The target is a bacterial multi-ubiquitin domain-containing protein, and its partner here is an 80-residue helical minibinder.

Target sequence: MAKDDNNGHRGGNPGQGGNPGQGGGGGSDHTVTIIVEGTAHEWTKKEITYDEVVTLEVSDYAQHPEITYSVTYKKGQGNKPEGDLAKGESVKVKDGMIFNVSETGQS

Starting binder sequence: SITVKQVMEFFEGIEDKVMSILAAGPKLFTSKVYSDLKGAMNLYQYENRKYMSPSLLRLFRREKREMRRMMMRILRAVNQ

Predicted structure:
Amino acid sequence: MAKDDNNGHRGGNPGQGGNPGQGGGGGSDHTVTIIVEGTAHEWTKKEITYDEVVTLEVSDYAQHPEITYSVTYKKGQGNKPEGDLAKGESVKVKDGMIFNVSETGQS
Amino acid sequence: SITVKQVMEFFEGIEDKVMSILAAGPKLFTSKVYSDLKGAMNLYQYENRKYMSPSLLRLFRREKREMRRMMMRILRAVNQ
Repeated sequence: MAKDDNNGHRGGNPGQGGNPGQGGGGGSDHTVTIIVEGTAHEWTKKEITYDEVVTLEVSDYAQHPEITYSVTYKKGQGNKPEGDLAKGESVKVKDGMIFNVSETGQS
Repeated sequence: SITVKQVMEFFEGIEDKVMSILAAGPKLFTSKVYSDLKGAMNLYQYENRKYMSPSLLRLFRREKREMRRMMMRILRAVNQ
């Protein structure tokens, strides 16, 4: 009963060559939780762009470039912890940072 | 822990607020009202995430999406 055909695949190293923590660059030493429209996401980069935030909420965002979104945040870093994130901008992430995403120009 | 009944009661409350505003006057259903109700659903989801099973969270997100869709239809209809 051979349900598993892995005779050469035990050395295939999906865990060694493909480890998210190993192959992912910056890695697990700076992972925070951000909240986008009430949903928690793990984020490993030091910044997040407008496009990245929208994509977390709107999975087909890249397929509809004509749609404009309003992105705002709270509990951000620095002396301006709240503000707007405009298209083409990025903002430094902080653990617990909250993003709101709303469609604007076509509502 | 949070139950399905509690989630459904929460959304019934959101729907009641929508219907109450519409009964008072459809033009009172503004973009701010939409944003505030969306914020309430997002806050509930986040604050109660530890008390919901994965399947209940999926149900919550589905119900939230449907409520947002309904409210957006109303907002568009009011603004023509």

The site comprises the target's loop residues E37 and G38 and nearby strand residues, including I35, T39, K74 and N100 to T104. All structures and binding outcomes here come from computed models of the complex, not from measurement. Each variant is compared with the parent sequence, the best design up to that point.

## Variant 1

What follows from N to H at position 42 and R to E at position 61? Binder N42, in helix 2, hydrogen-bonds to target E37 and rests against E37 and G38. Binder R61, in helix 3, grazes target T39.

Result: Predicted affinity is much lower, with no reliable binding pose. Histidine may fit the loop poorly, but the charge reversal could also contribute.

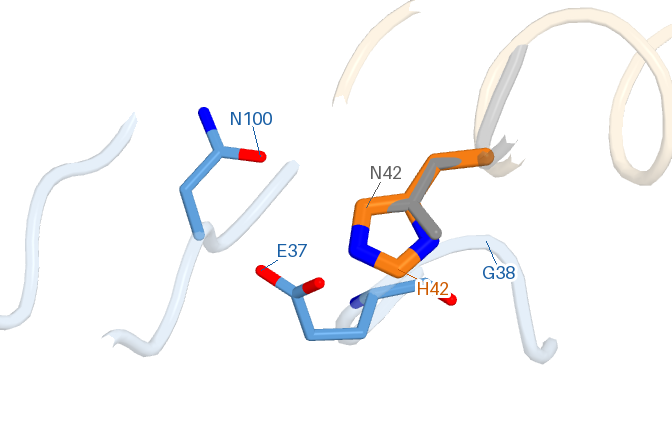
N to H at position 42, overlaid on the parent pose, with the old side chain gray, the new orange, and target E37, G38 and N100 blue. The close-ups each come from a single predicted structure, whose polar contacts are dashed; the description keeps to bonds found in a majority of the models.

## Variant 2

What about R to K at position 61 with M to V at position 72? In helix 3, binder R61 brushes target T39, while binder M72 has no stable contact.

Result: The pair is predicted to be helpful and enters the parent sequence. Lysine still only brushes target T39 and valine finds no partner, so the contacts do not explain the gain.

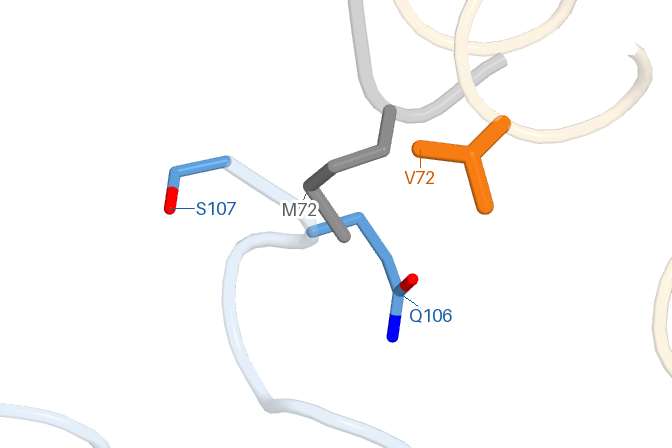
M to V at position 72, with target Q106 and S107.

## Variant 3

How do R to F at position 49, V to L at position 72 and R to Y at position 76 fare? Binder R49, in a loop, and V72 lack steady contacts, while R76 in helix 3 skims target Q106.

Result: They are predicted to be very harmful, leaving the binder's placement uncertain. The sparse original contacts offer no explanation.

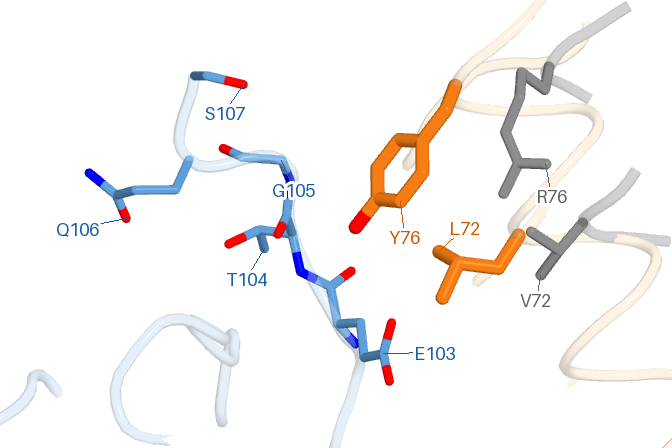
R to Y at position 76 and V to L at position 72, with target E103 to S107.

## Variant 4

What happens with Y to K at position 34 and V to N at position 72? Neither binder Y34, in helix 2, nor V72 consistently touches the target.

Result: Predicted affinity is far lower, and no dependable pose emerges. Contacts do not account for this, though replacing hydrophobic side chains with polar ones might unsettle the helices.

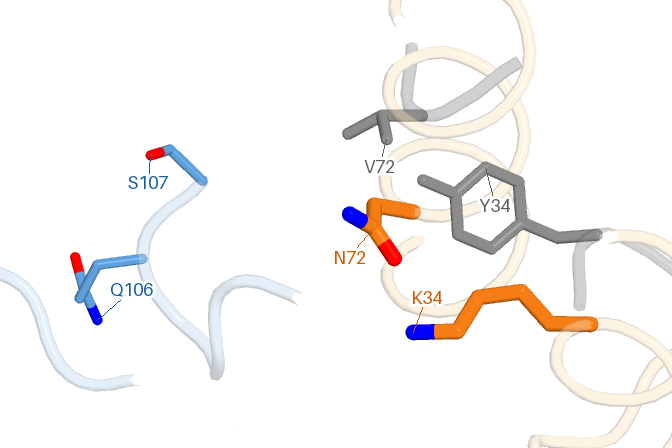
Y to K at position 34 and V to N at position 72, with target Q106 and S107.

## Variant 5

What comes of K to E at position 38, Y to R at position 46 and K to R at position 64? Binder K38 forms a salt bridge with target E37, whose backbone hydrogen-bonds to binder K64. Binder Y46 lies against target I35, G38 and A40.

Result: The combination is predicted to be strongly harmful, and the pose becomes unreliable. Charged arginine may suit the nonpolar patch at target I35 poorly, although no substitution is isolated.

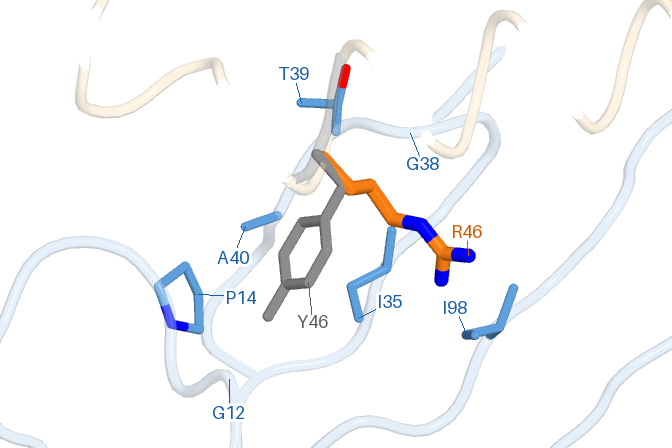
Y to R at position 46, overlaid on the parent pose, with target I35, G38 and A40.

## Variant 6

What do K to E at position 38, G to D at position 39 and R to K at position 68 do? Binder K38 and R68 form salt bridges with target E37, and the arginine also pairs with target E57. Binder G39 has no regular partner.

Result: Predicted affinity is higher, and all three carry forward. In a shifted pose, binder E38 hydrogen-bonds to target N100 and S102, despite the like charge of target E37 nearby. Binder D39 gains a salt bridge to target K74 and a hydrogen bond to N100. Binder K68 pairs with target E37 and bonds to S102 and the V101 backbone.

Binder Y34, S35 and N42 also gain hydrogen bonds to target S102, K74 and N100 respectively, while binder Q45 loses one to the target G38 backbone. The wider polar network along the strands probably explains the gain, which belongs to the set as a whole.

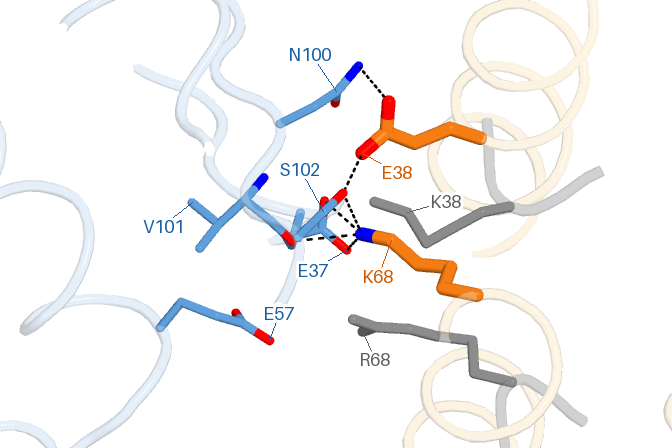
K to E at position 38 and R to K at position 68, with target E37, E57 and N100 to S102.

## Variant 7

How about E to K at position 38 with Q to N at position 45? Binder E38 hydrogen-bonds to target N100 and S102. Binder Q45 lies on target G38 and bonds to T39 and the E37 backbone.

Result: Much lower affinity is predicted, without a trustworthy pose. Lysine may disrupt the rearranged network, and the shorter asparagine may fall short of the loop.

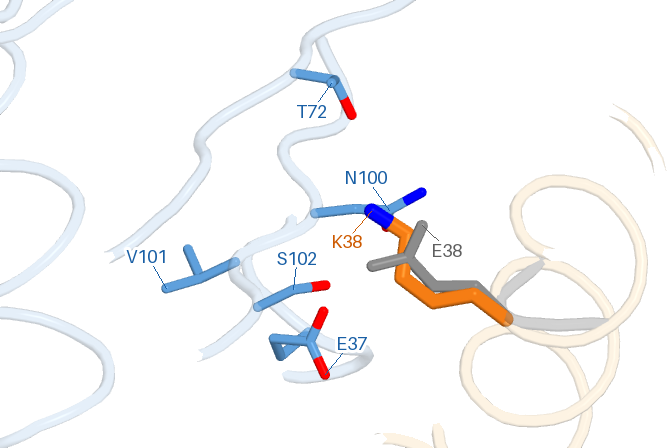
E to K at position 38, overlaid on the parent pose, with target E37, N100 and S102.

## Variant 8

What is the effect of S to Y at position 35 and N to L at position 42? Binder S35 hydrogen-bonds to target K74, and binder N42 to target E37 and N100.

Result: This pair is predicted to be very harmful, with docking left uncertain. Leucine's side chain cannot hydrogen-bond, which plausibly matters here, and tyrosine may crowd the space serine occupies.

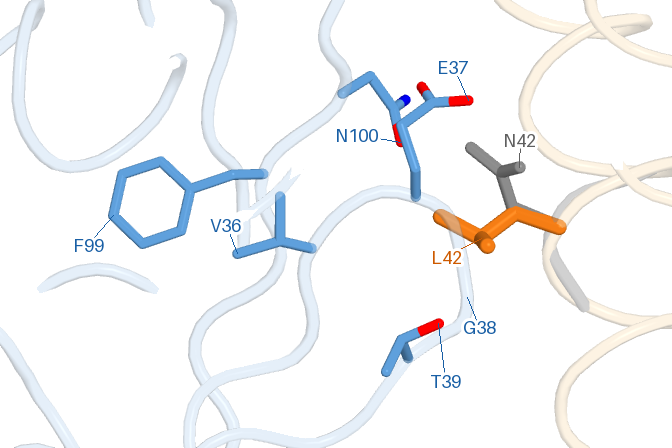
N to L at position 42, overlaid on the parent pose, with target E37, G38 and N100.

## Variant 9

Where do K to H at position 64 and R to L at position 69 lead? Binder K64 holds target E37 by a salt bridge and a backbone hydrogen bond. Binder R69 just reaches target E103.

Result: Predicted affinity is sharply lower, and the model settles on no clear pose. Removing positive charges beside these glutamates is a likely cause.

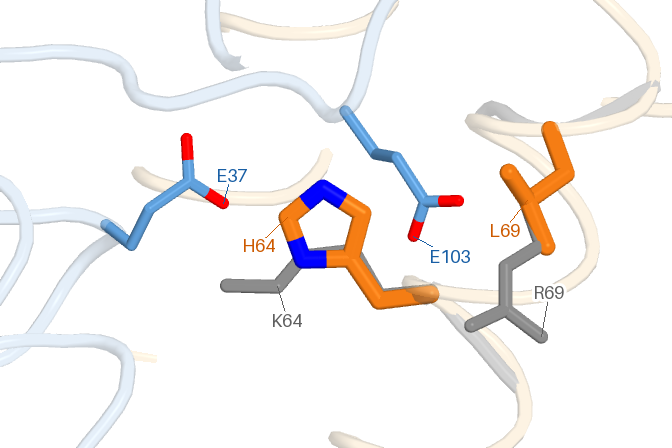
K to H at position 64 and R to L at position 69, overlaid on the parent pose, with target E37 and E103.

## Variant 10

What about E to D at position 38, K to R at position 64 and R to V at position 76? Binder E38 bonds to target N100 and S102, binder K64 pairs with target E37, and binder R76 grazes target G105.

Result: The set is predicted to be highly harmful and yields no credible pose. Positions 38 and 64 keep their charges, so reach and shape may matter, though losing binder R76 could also count.

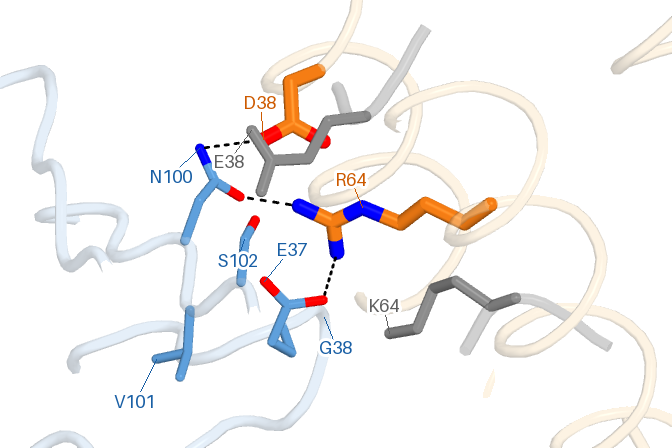
E to D at position 38 and K to R at position 64, with target E37, N100 and S102.

## Variant 11

How does the binder respond to Y to H at position 34 and Q to L at position 45? Its Y34 hydrogen-bonds to target S102, and its Q45 to target T39 and the E37 backbone.

Result: Predicted affinity is lower. Histidine makes no lasting contact, and leucine keeps only the packing against target G38. Binder R49 gains a bond to target T39, while binder E38 stops packing against target N100. The lost hydrogen bonds probably outweigh that gain.

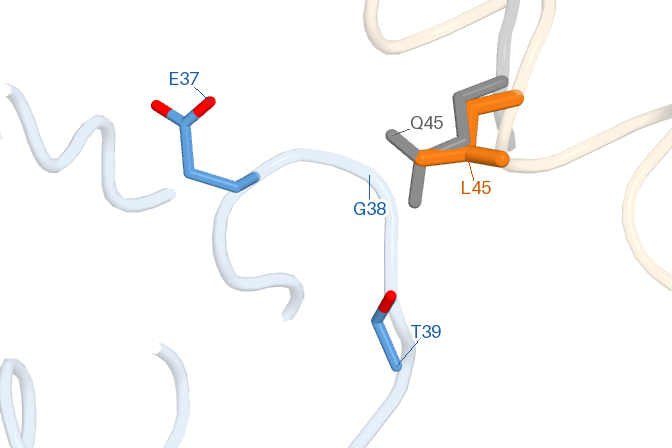
Q to L at position 45, with target E37, G38 and T39.

## Variant 12

What follows from N to H at position 42, Q to H at position 45 and R to T at position 76? Between them, binder N42 and Q45 hydrogen-bond to target E37, T39 and N100. Binder R76 skims target G105.

Result: Together they are predicted to be severely harmful, leaving the pose in doubt. Histidine rings may be unable to reproduce the amides' bonding geometry.

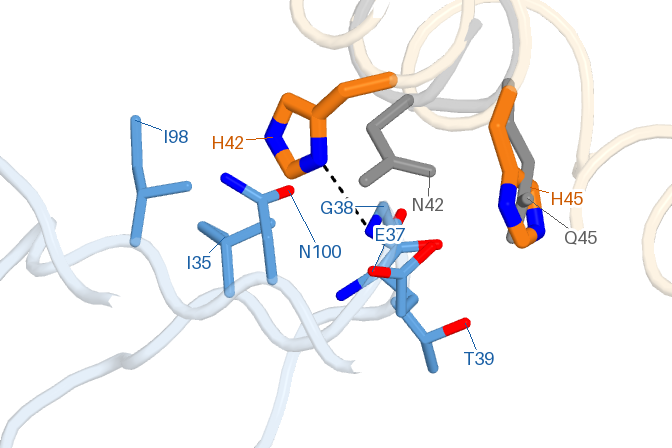
N to H at position 42 and Q to H at position 45, with target E37, G38, T39 and N100.

## Variant 13

How do Q to N at position 45, K to H at position 61 and K to Y at position 64 compare? Binder Q45 bonds to target E37 and T39, binder K61 brushes that threonine, and binder K64 pairs with the glutamate.

Result: Affinity is predicted to be far lower, with no secure placement. A shorter amide and a lost salt bridge could both loosen the hold on the loop.

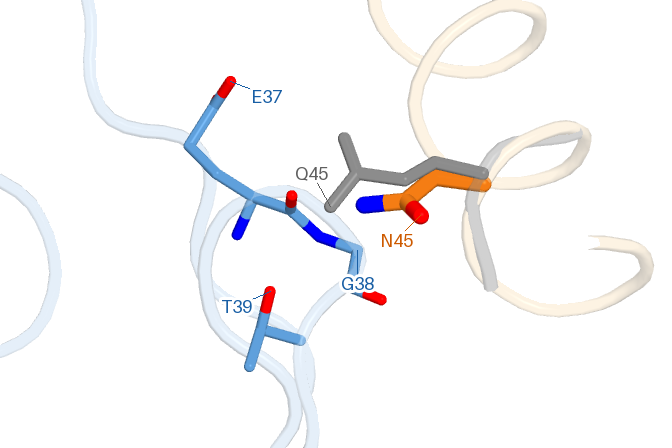
Q to N at position 45, overlaid on the parent pose, with target E37, G38 and T39.

## Variant 14

What happens with D to Q at position 39 and Q to Y at position 45? Binder D39 pairs with target K74 and bonds to N100, while binder Q45 spans target E37 to T39.

Result: The variant is predicted to be very harmful and lacks a convincing pose. Neutral glutamine cannot keep the salt bridge, and tyrosine may be too bulky for the loop. Either could be responsible.

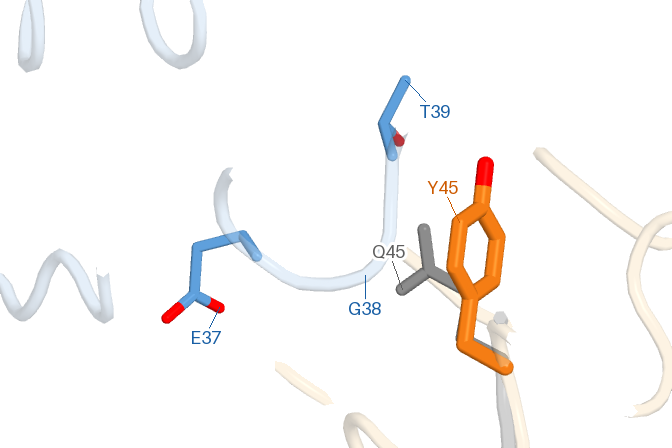
Q to Y at position 45, overlaid on the parent pose, with target E37, G38 and T39.

## Variant 15

What comes of Y to F at position 46, V to K at position 72 and R to K at position 76? Binder Y46 rests on target I35 and G38, binder V72 has no steady partner, and binder R76 grazes target G105.

Result: These substitutions are predicted to be harmful. Phenylalanine preserves the packing, binder K72 lightly touches target S102 and E103, and binder K76 has no stable contact. Such small changes leave the cause unclear.

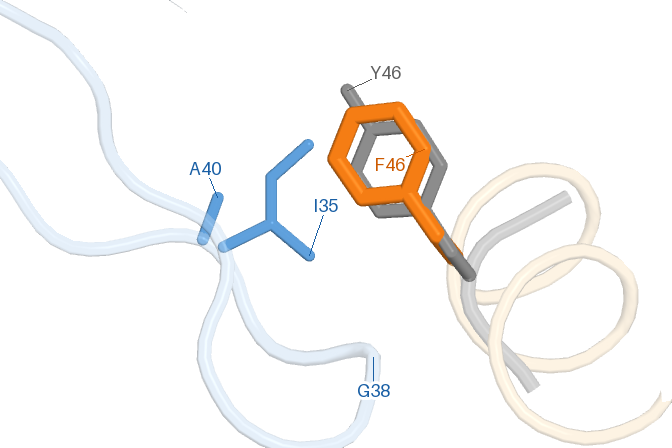
Y to F at position 46, with target I35, G38 and A40.

## Variant 16

What do G to D at position 25, L to E at position 43 and Y to L at position 46 do? Binder G25, in a loop, and L43, in helix 2, lack steady contacts. Binder Y46 covers target I35 and G38.

Result: Higher affinity is predicted, and this becomes the parent sequence. Leucine covers the same residues and neither new acid engages the target, so the contacts leave the improvement unexplained.

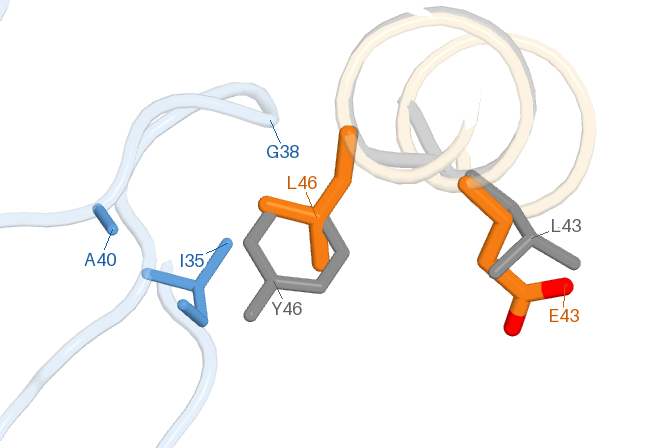
Y to L at position 46 and L to E at position 43, with target I35, G38 and A40.

## Variant 17

How about E to Y at position 38 with Q to R at position 45? Binder E38 hydrogen-bonds to target N100 and S102, and binder Q45 to target T39 and the E37 backbone.

Result: Predicted affinity is much lower, and the binding mode is unresolved. Both replacements are larger and may crowd out closely fitted hydrogen bonds.

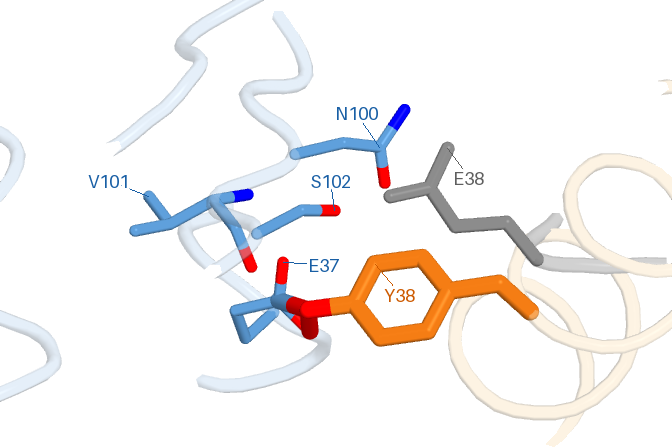
E to Y at position 38, with target E37 and N100 to S102.

## Variant 18

What is the effect of L to Y at position 46 and V to M at position 72? Binder L46 sits against target I35 and G38, while binder V72 has no consistent contact.

Result: The pair is predicted to be helpful and is kept. Tyrosine retains the packing, and methionine reaches target T104. Binder Y34 now packs against target S102, and binder K61 bonds to target T39. Binder S35 and K68 lose hydrogen bonds to target K74 and S102 respectively, and binder N42 loses its packing against target G38. Methionine's reach may help in this pose, though its removal accompanies a predicted gain in variant 2.

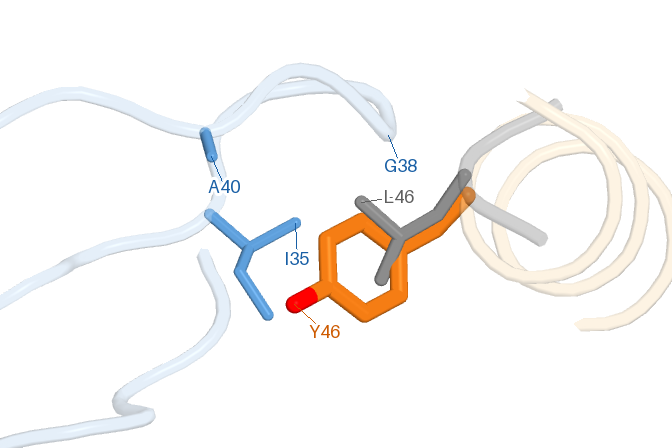
L to Y at position 46, with target I35, G38 and A40.

## What does this target want from a binder?

Variant 18 is the best design overall, with far higher predicted affinity than the start and a confidently modelled interface.

Final binder sequence: SITVKQVMEFFEGIEDKVMSILAADPKLFTSKVYSDLEDAMNEYQYENRKYMSPSLLRLFKREKREMKRMMMRILRAVNQ

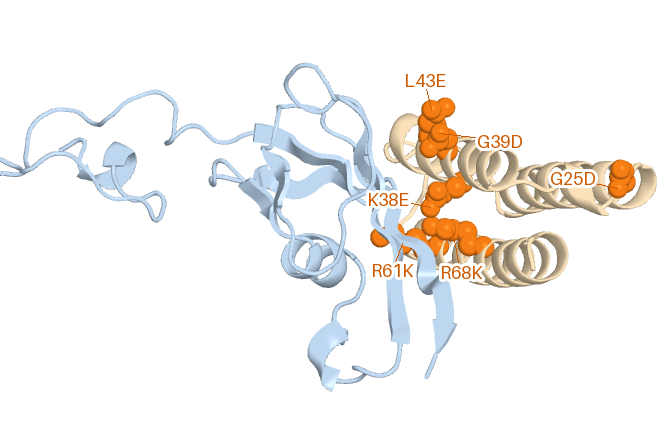
The final complex, with the target pale blue, the binder pale orange and side chains that differ from the start as orange spheres.

On binder helix 2, the predictions favor a closely fitted polar face: E38 for target N100 and S102, an acid at position 39 for target K74, and the amides N42 and Q45 for the target's loop and adjoining strands. At either end, binder Y34 meets target S102, and tyrosine at position 46 covers target I35 and G38, where leucine also fits.

On helix 3, they favor lysines at positions 64 and 68 around target E37. Binder K61 and R69 add polar contacts with target T39 and E103 respectively, and binder M72 and R76 meet target T104.

The predictions disfavor variants that replace the amides at 42 and 45, resize binder E38, neutralize binder D39, replace binder K64 or put arginine at 46. Because every variant combines substitutions, these preferences are inferences about the pattern rather than proof for any single position.